# Reshaping a minibinder against a Facklamia lactis hydrolase

The target is an SGNH/GDSL hydrolase family protein from Facklamia lactis. The site combines aromatic side chains, a lysine-bearing helix and neighbouring loops.

Target sequence: MKKILFIGHSVLAFYSKEQIDQWQIVNRAKQGTIAKDGWKLIEEEEILINEFEAVFIMYGINEVYYQFNERLVTDYLEKIVRKVRDSSGHLPLIIAPIMKTWPTKRLQPLKIQKINQKIIELARDYDCVLFNWEEFYDLKDEADKKYSMDGIHLNSAGYLLFERGLSRILANLYN

Starting 63-residue minibinder: MSKEELEKVIRQAYKNAGNPKDENGNILTYEEFKKKFESSSIGEELIKIGIDAESVYSIVYPI

The predicted pose of the binder on its target:
Amino acid sequence: MKKILFIGHSVLAFYSKEQIDQWQIVNRAKQGTIAKDGWKLIEEEEILINEFEAVFIMYGINEVYYQFNERLVTDYLEKIVRKVRDSSGHLPLIIAPIMKTWPTKRLQPLKIQKINQKIIELARDYDCVLFNWEEFYDLKDEADKKYSMDGIHLNSAGYLLFERGLSRILANLYN
Amino acid sequence: MSKEELEKVIRQAYKNAGNPKDENGNILTYEEFKKKFESSSIGEELIKIGIDAESVYSIVYPI
């Protein structure tokens, strides 16, 4: 059975299933974390990247919420991606851009867009697969209440949609 | 930010939280509350740029 590693924040951490299709999920995502935490996890802990047939990375929302410099997101995401590529040059790497939220003072759409442009460039440069959030948005280009609990986190319907999107990606990784 | 200023902000956040609880429902002591903030990478970065009590609370009960 193929293994996929999850690293990321609450949205990824709260995905409760241990298996999707023929993939075992090793979920190391944790609420309240930033990309720097993902880097520390890979560098400081006993994660053997070569044990996995894919890695799913989801960081950035907390850095936006706390108004940190965008490089705290993009530099550490690049460190993670480089480490994975150094360990296994063709290992499938799935990266989720920051899902658009309901706008707040802390969650500014333009900051999210700017960071997402860098994440898209990073994914292209390192041959990563981008997770696609488009089905999660309403006509205002904000998180659809159908899928969002609070404009940041997914509800049950949101996780079914997330699972479906991830299943599509996983089905195509080793064709 | 001075050590004294930081301590004041964390104490105010603890006071505002009104007997804050961990994930098991146990009331956190001030030192446990402070430790949750100080042990996070978010907390480390916030100390560099300045913090307020609302930010401290949100780290103990994160997104």

Structures and outcomes here are computed, so every change in binding is a prediction rather than a measurement.

Initially, binder helix 3 lies across target Ile34, Tyr66 and Phe68 and forms salt bridges with target Lys36 and Lys40. Helix 4 also meets Tyr66, while the binder's tail reaches target Gln31, Gly32 and Tyr65. All substitutions are in the binder, and each mutant is compared with the parent sequence, the best design so far.

## Helix 3 and the neighbouring tail

The first mutant combines p.Ser41Asp and p.Ser58Leu. Ser41 touches target Ile34 and hydrogen-bonds to target Asp37 and Lys40, while Ser58 rests against and hydrogen-bonds to target Tyr66. This is a far poorer predicted binder, with no reliable bound arrangement. Repulsion between the new aspartate and Asp37 may contribute.

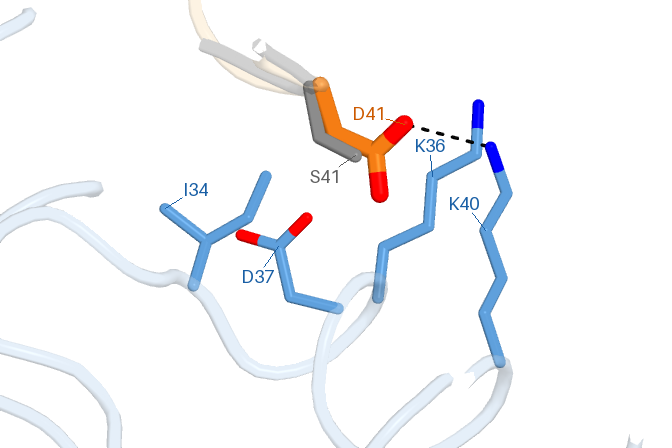
The p.Ser41Asp substitution, with the old side chain gray, the new one orange, and target Ile34, Lys36, Asp37 and Lys40 blue. Here and below, any dashes link polar atoms that lie close in one sampled model; only those that persist from model to model count as bonds in the text.

Next come p.Ala17Gly, outside the interface in helix 1, and p.Pro62Phe, replacing a proline that sits against target Gln31 and Gly32. The result is a poorer predicted binder whose placement is uncertain. Both substitutions could loosen the backbone.

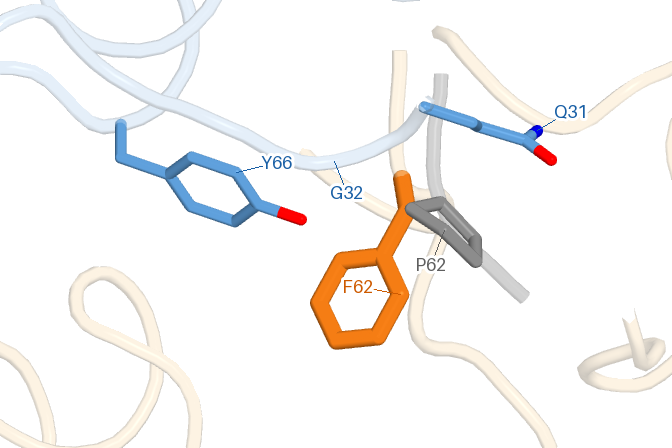
The p.Pro62Phe substitution beside target Gln31, Gly32 and Tyr66.

The pair p.Glu45Tyr and p.Ser58Val alters the serine beside target Tyr66 and a glutamate that pairs with target Lys36 and touches Phe68 and Leu72. A much poorer predicted binder results, without a dependable pose. Tyrosine cannot supply the salt bridge, and branched valine may strain helix 4.

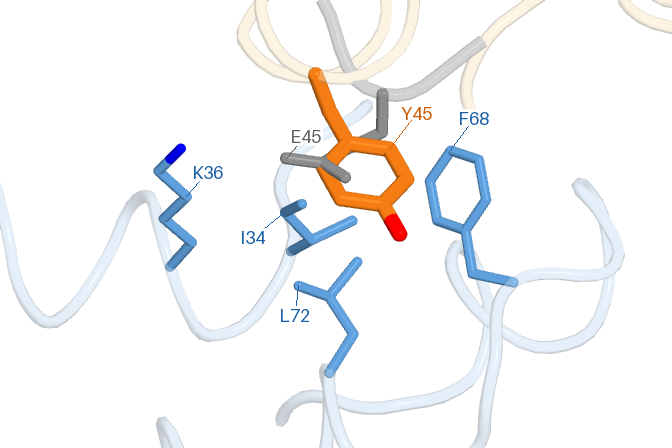
The p.Glu45Tyr substitution among target Ile34, Lys36, Phe68 and Leu72.

## Around target Tyr66 and Phe68

In the mutant carrying p.Asn16Asp and p.Ile59Ala, the old asparagine has no lasting target contact, whereas the isoleucine leans on target Tyr66. This is a far better predicted binder and becomes the parent sequence. Ala59 only grazes Tyr66, and binder Ser58 loses its side-chain hydrogen bond to that residue. These losses do not explain the gain, though alanine might ease crowding or stabilize the helix, and Asp16 may contribute.

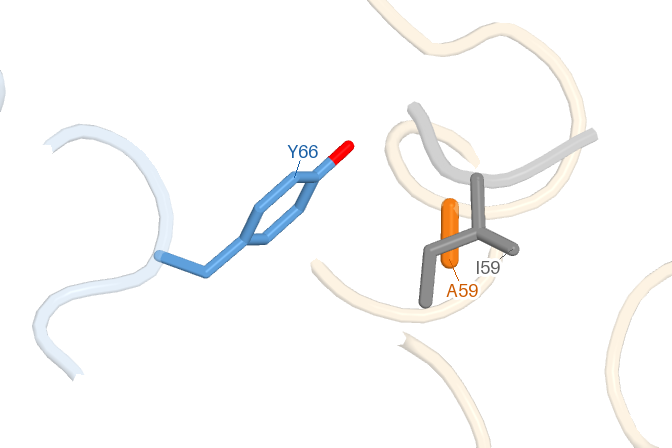
The p.Ile59Ala substitution beside target Tyr66.

On this background, p.Ser58Glu and p.Pro62Tyr replace residues whose backbones hydrogen-bond to target Tyr66 and Gln31, respectively. The mutant is a far poorer predicted binder and cannot be placed with confidence. The larger side chains may fit badly here.

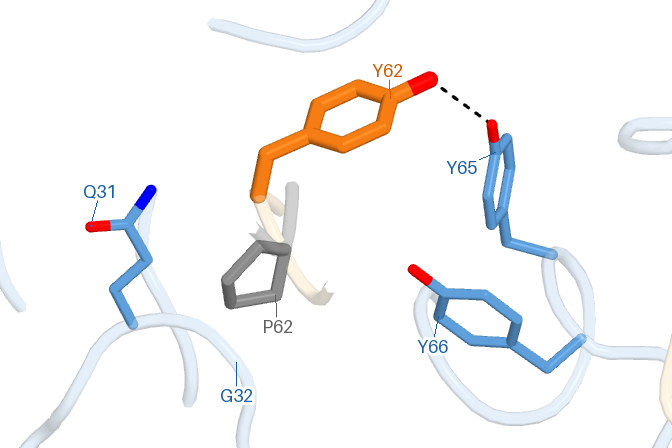
The p.Pro62Tyr substitution near target Gln31, Gly32, Tyr65 and Tyr66.

With p.Ser41Arg and p.Ile49Val, the changes fall on the serine bonded to target Asp37 and Lys40 and an isoleucine touching target Phe68. They give a much poorer predicted binder with unresolved contacts. Arginine may be too long for the serine's space, while valine has less reach toward Phe68.

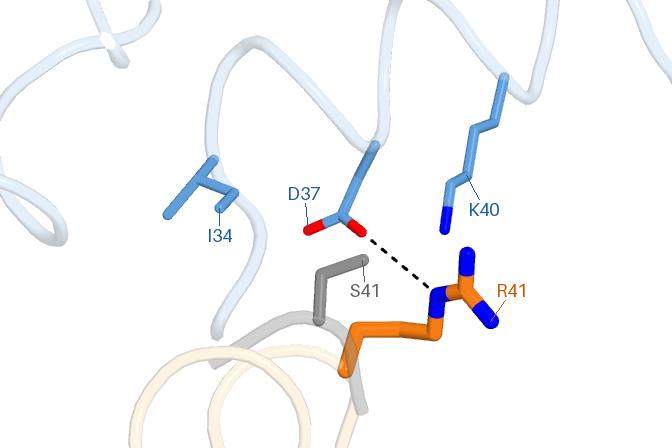
The p.Ser41Arg substitution with target Ile34, Asp37 and Lys40.

The substitutions p.Leu46Arg and p.Ile49Leu replace two residues lying against target Phe68, of which Leu46 also meets target Tyr66. Together they make a poorer predicted binder. Both new residues reach Phe68, but Arg46 misses Tyr66, and binder Ile42 leaves target Ile34. A charged side chain probably covers this aromatic patch less well than leucine.

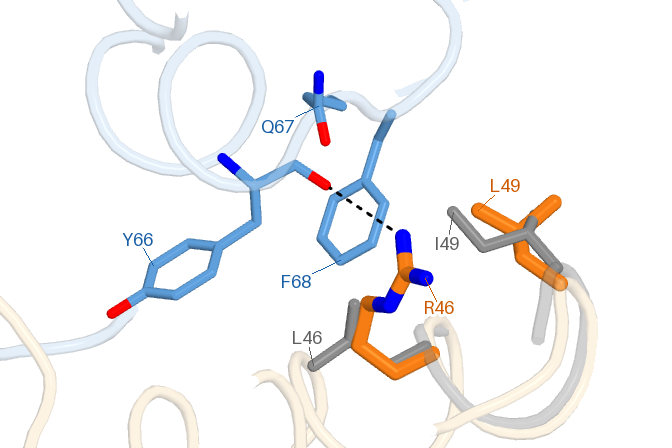
The p.Leu46Arg and p.Ile49Leu substitutions facing target Tyr66, Gln67 and Phe68.

Another mutant joins p.Gln12Glu, away from the interface, with p.Ser58Gly, where the backbone bonds to target Tyr66. It is a far poorer predicted binder. That bond survives, and binder Ile63 gains a backbone bond to target Gly32, so the contacts offer no explanation. Glycine's flexibility may destabilize helix 4.

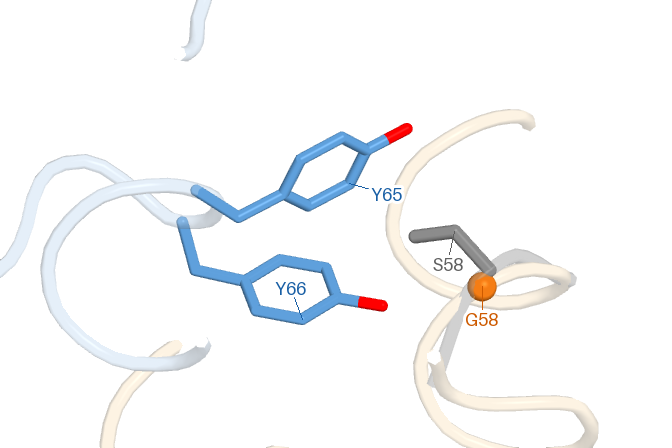
The p.Ser58Gly substitution beside target Tyr65 and Tyr66.

The pair p.Ser41Asn and p.Leu46Ile revisits the serine at target Asp37 and Lys40 and the leucine spanning target Tyr66 and Phe68. The outcome is a much poorer predicted binder with no trustworthy pose. Both substitutions preserve general chemical character, suggesting that length or branching matters.

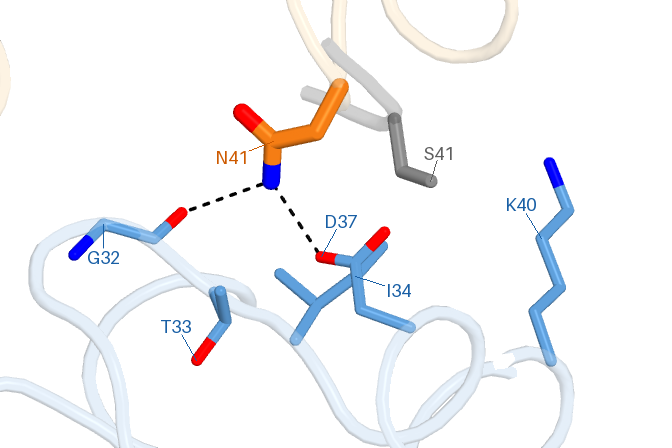
The p.Ser41Asn substitution near target Ile34, Asp37 and Lys40.

## Helix 4 and the C-terminus

Next, p.Ser58Ile and p.Pro62Ser change the serine bonded to target Tyr66 and the proline resting on target Gln31 and Gly32. This is a far poorer predicted binder. Ile58 contacts target Tyr65 and Tyr66, and binder Ala59 and Ile63 gain backbone bonds, but Ser62 keeps only its backbone bond to Gln31. Losing proline's packing and rigidity may outweigh the additions.

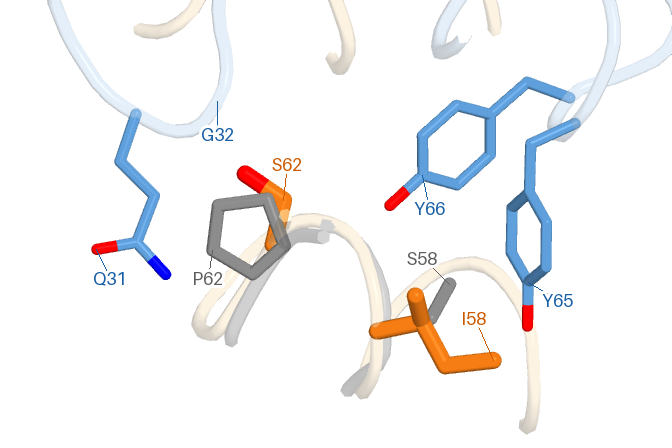
The p.Pro62Ser and p.Ser58Ile substitutions with target Gln31, Gly32, Tyr65 and Tyr66.

The substitution p.Tyr30Phe, at a helix 2 position without steady target contact, accompanies p.Ala59Ile, where alanine grazes target Tyr66. A much poorer predicted binder emerges. Ile59 also scarcely meets Tyr66, although binder Ser58 and Ile63 gain hydrogen bonds. The extra bulk may be unhelpful, or removing Tyr30's hydroxyl may disturb the fold.

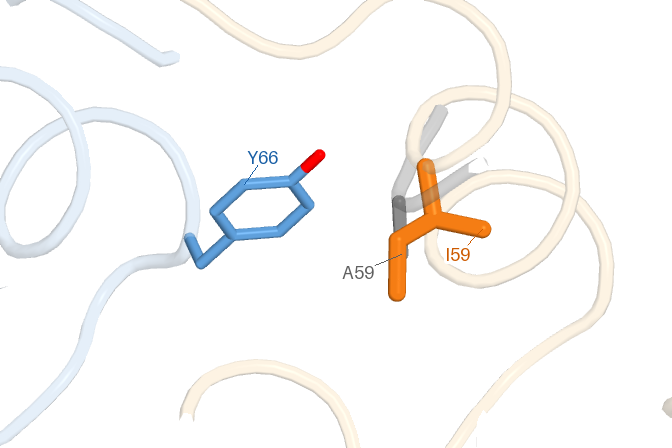
The p.Ala59Ile substitution next to target Tyr66.

In p.Ile51Phe with p.Ser58Asp, a loop residue off the interface changes alongside the serine bonded to target Tyr66. The mutant is a far poorer predicted binder, and its position on the target is unclear. Aspartate may weaken helix 4, or phenylalanine may disrupt the preceding loop.

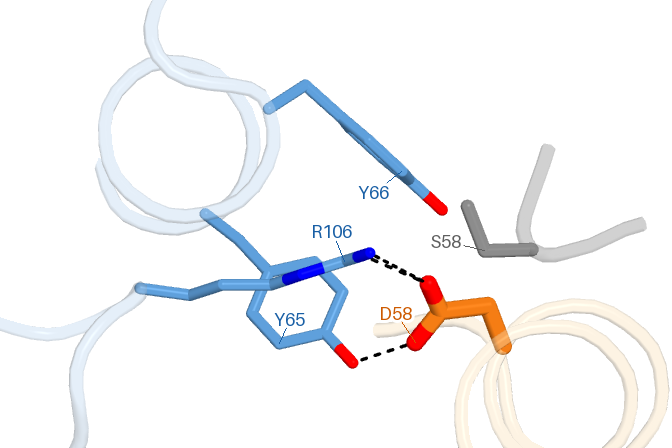
The p.Ser58Asp substitution near target Tyr65, Tyr66 and Arg106.

## The target's lysines and adjacent surfaces

The next mutant carries p.Glu44Met and p.Ile63Tyr. Glu44 forms salt bridges with target Lys36 and Lys40. In the parent sequence, Ile63 touches target Tyr65 and Ile152, and its backbone bonds to target Ser10 and His153. The result is a far poorer predicted binder. The binder shifts, Met44 finds no lasting partner, and Tyr63 settles against target Phe14 and His153. Lost charge pairing is a plausible cause, as is the relocated tail.

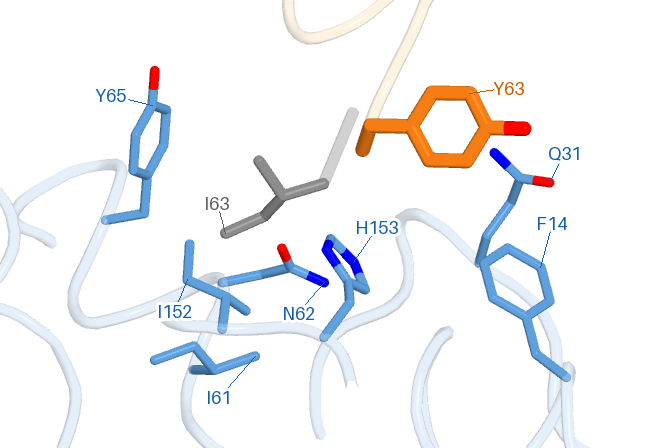
The p.Ile63Tyr substitution among target Phe14, Tyr65, Ile152 and His153.

Both p.Glu45Met and p.Lys48Arg lie near target Lys36, which attracts Glu45 and shares Lys48's positive charge. They produce a much poorer predicted binder. Met45 still touches target Phe68 and Leu72, and the tail gains contacts, but Lys36 loses its salt bridges to binder positions 44 and 45. Repulsion from Arg48 probably goes uncompensated.

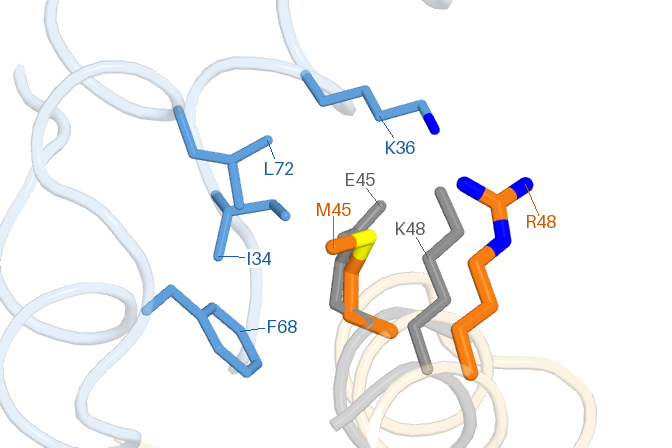
The p.Glu45Met and p.Lys48Arg substitutions beside target Ile34, Lys36, Phe68 and Leu72.

## Between target Gly32 and Tyr66

The substitutions p.Ile42Val and p.Ile51Thr replace two isoleucines. The first contacts target Gly32, Ile34, Asn62 and Tyr66, while the second has no steady target partner. This better predicted binder becomes the parent sequence. Val42 touches only Tyr66 and Thr51 stays off the interface, but binder Asp52 gains a salt bridge to target Arg106. Binder Ser55 also hydrogen-bonds to Arg106 and meets Tyr66. Either substitution might let the loop and helix 4 settle more favorably.

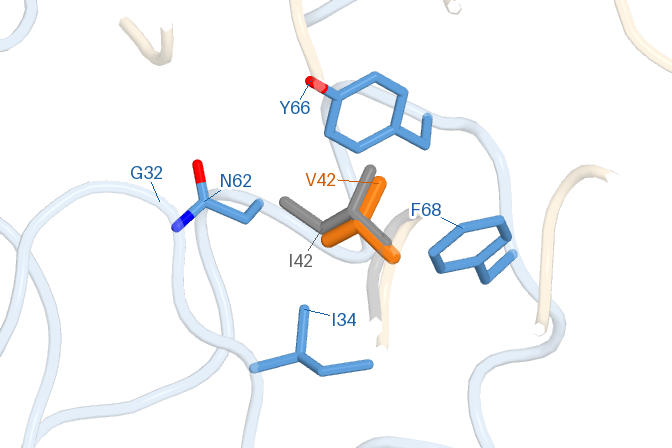
The p.Ile42Val substitution among target Gly32, Ile34, Asn62, Tyr66 and Phe68.

From there, p.Val42Gln and p.Pro62Leu replace the valine on target Tyr66 and the proline on target Gln31 and Gly32. The mutant is a far poorer predicted binder. Gln42 hydrogen-bonds to Gly32's backbone, Leu62 touches only Gln31, and binder Ser58 loses its hold on Tyr66. Despite new contacts elsewhere, a polar residue at 42 or a looser tail may spoil the fit.

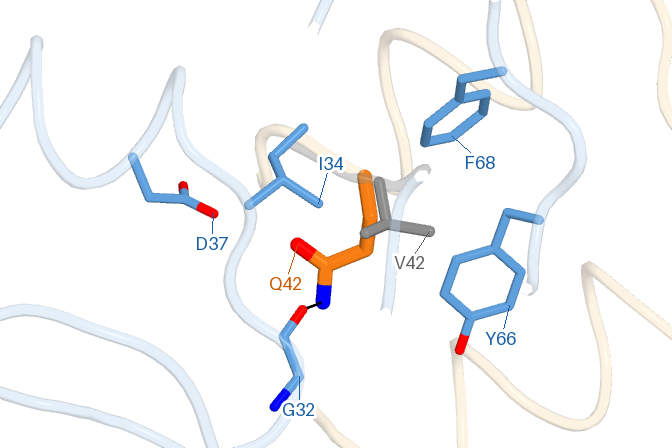
The p.Val42Gln substitution near target Gly32, Ile34, Asp37, Tyr66 and Phe68.

The pair p.Val42Leu and p.Ala59Ile changes two neighbours of target Tyr66, one touching it and the other bonding through its backbone. This gives a much poorer predicted binder. Leu42 reaches target Ile34, Tyr66 and Phe68, and Ile59 rests on Tyr66. However, binder Leu46 loses Tyr66, and binder Asp52 and Glu54 lose their salt bridges to target Arg106. Added bulk may improve local packing at the expense of the wider interface.

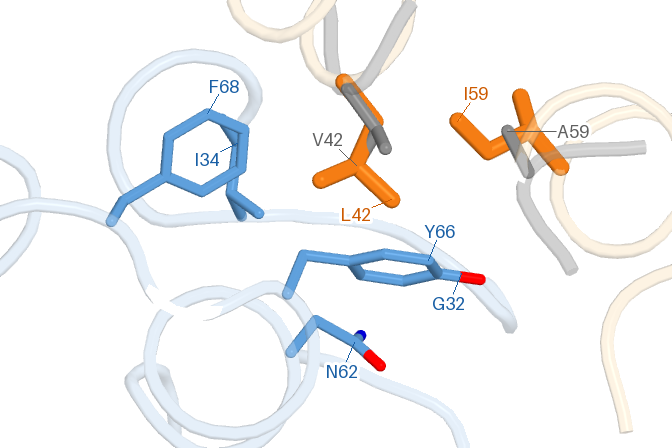
The p.Val42Leu and p.Ala59Ile substitutions with target Ile34, Tyr66 and Phe68.

## The whole interface

The best design carries p.Asn16Asp, p.Ile42Val, p.Ile51Thr and p.Ile59Ala. It is a far better predicted binder than the starting design, with a confidently modelled interface.

Final sequence: MSKEELEKVIRQAYKDAGNPKDENGNILTYEEFKKKFESSSVGEELIKIGTDAESVYSAVYPI

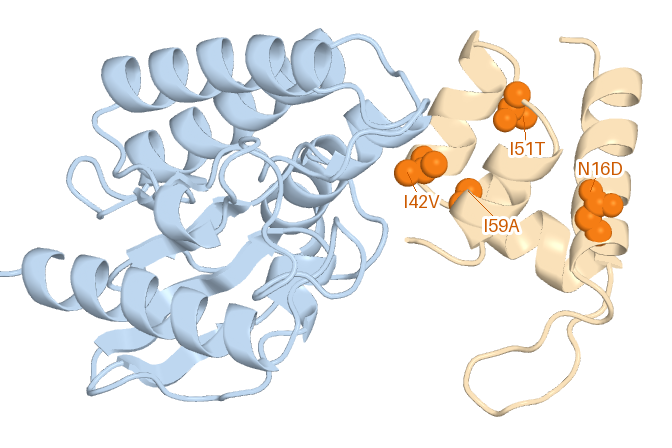
The final complex, with the target pale blue, the binder pale orange and side chains that differ from the start as orange spheres.

Because substitutions come in pairs, preferences at single positions remain inferences. Around target Tyr66 and Phe68, the predictions favor hydrophobic binder residues Leu46 and Ile49 alongside compact Val42, Ser58 and Ala59. At the polar edges, they favor a small hydrogen-bonding serine at binder position 41, glutamates at 44 and 45 facing the target's lysines, and binder Asp52, Glu54 and Ser55 facing target Arg106. In the binder's tail, they favor keeping rigid Pro62 and aliphatic Ile63.

The predictions argue against enlarging binder positions 42 and 59, placing arginine at 46, neutralizing the glutamates at 44 and 45, or replacing Ser41, Ser58 or Pro62. This target appears to favor modest side chains around Tyr66 with the salt bridges on both sides intact.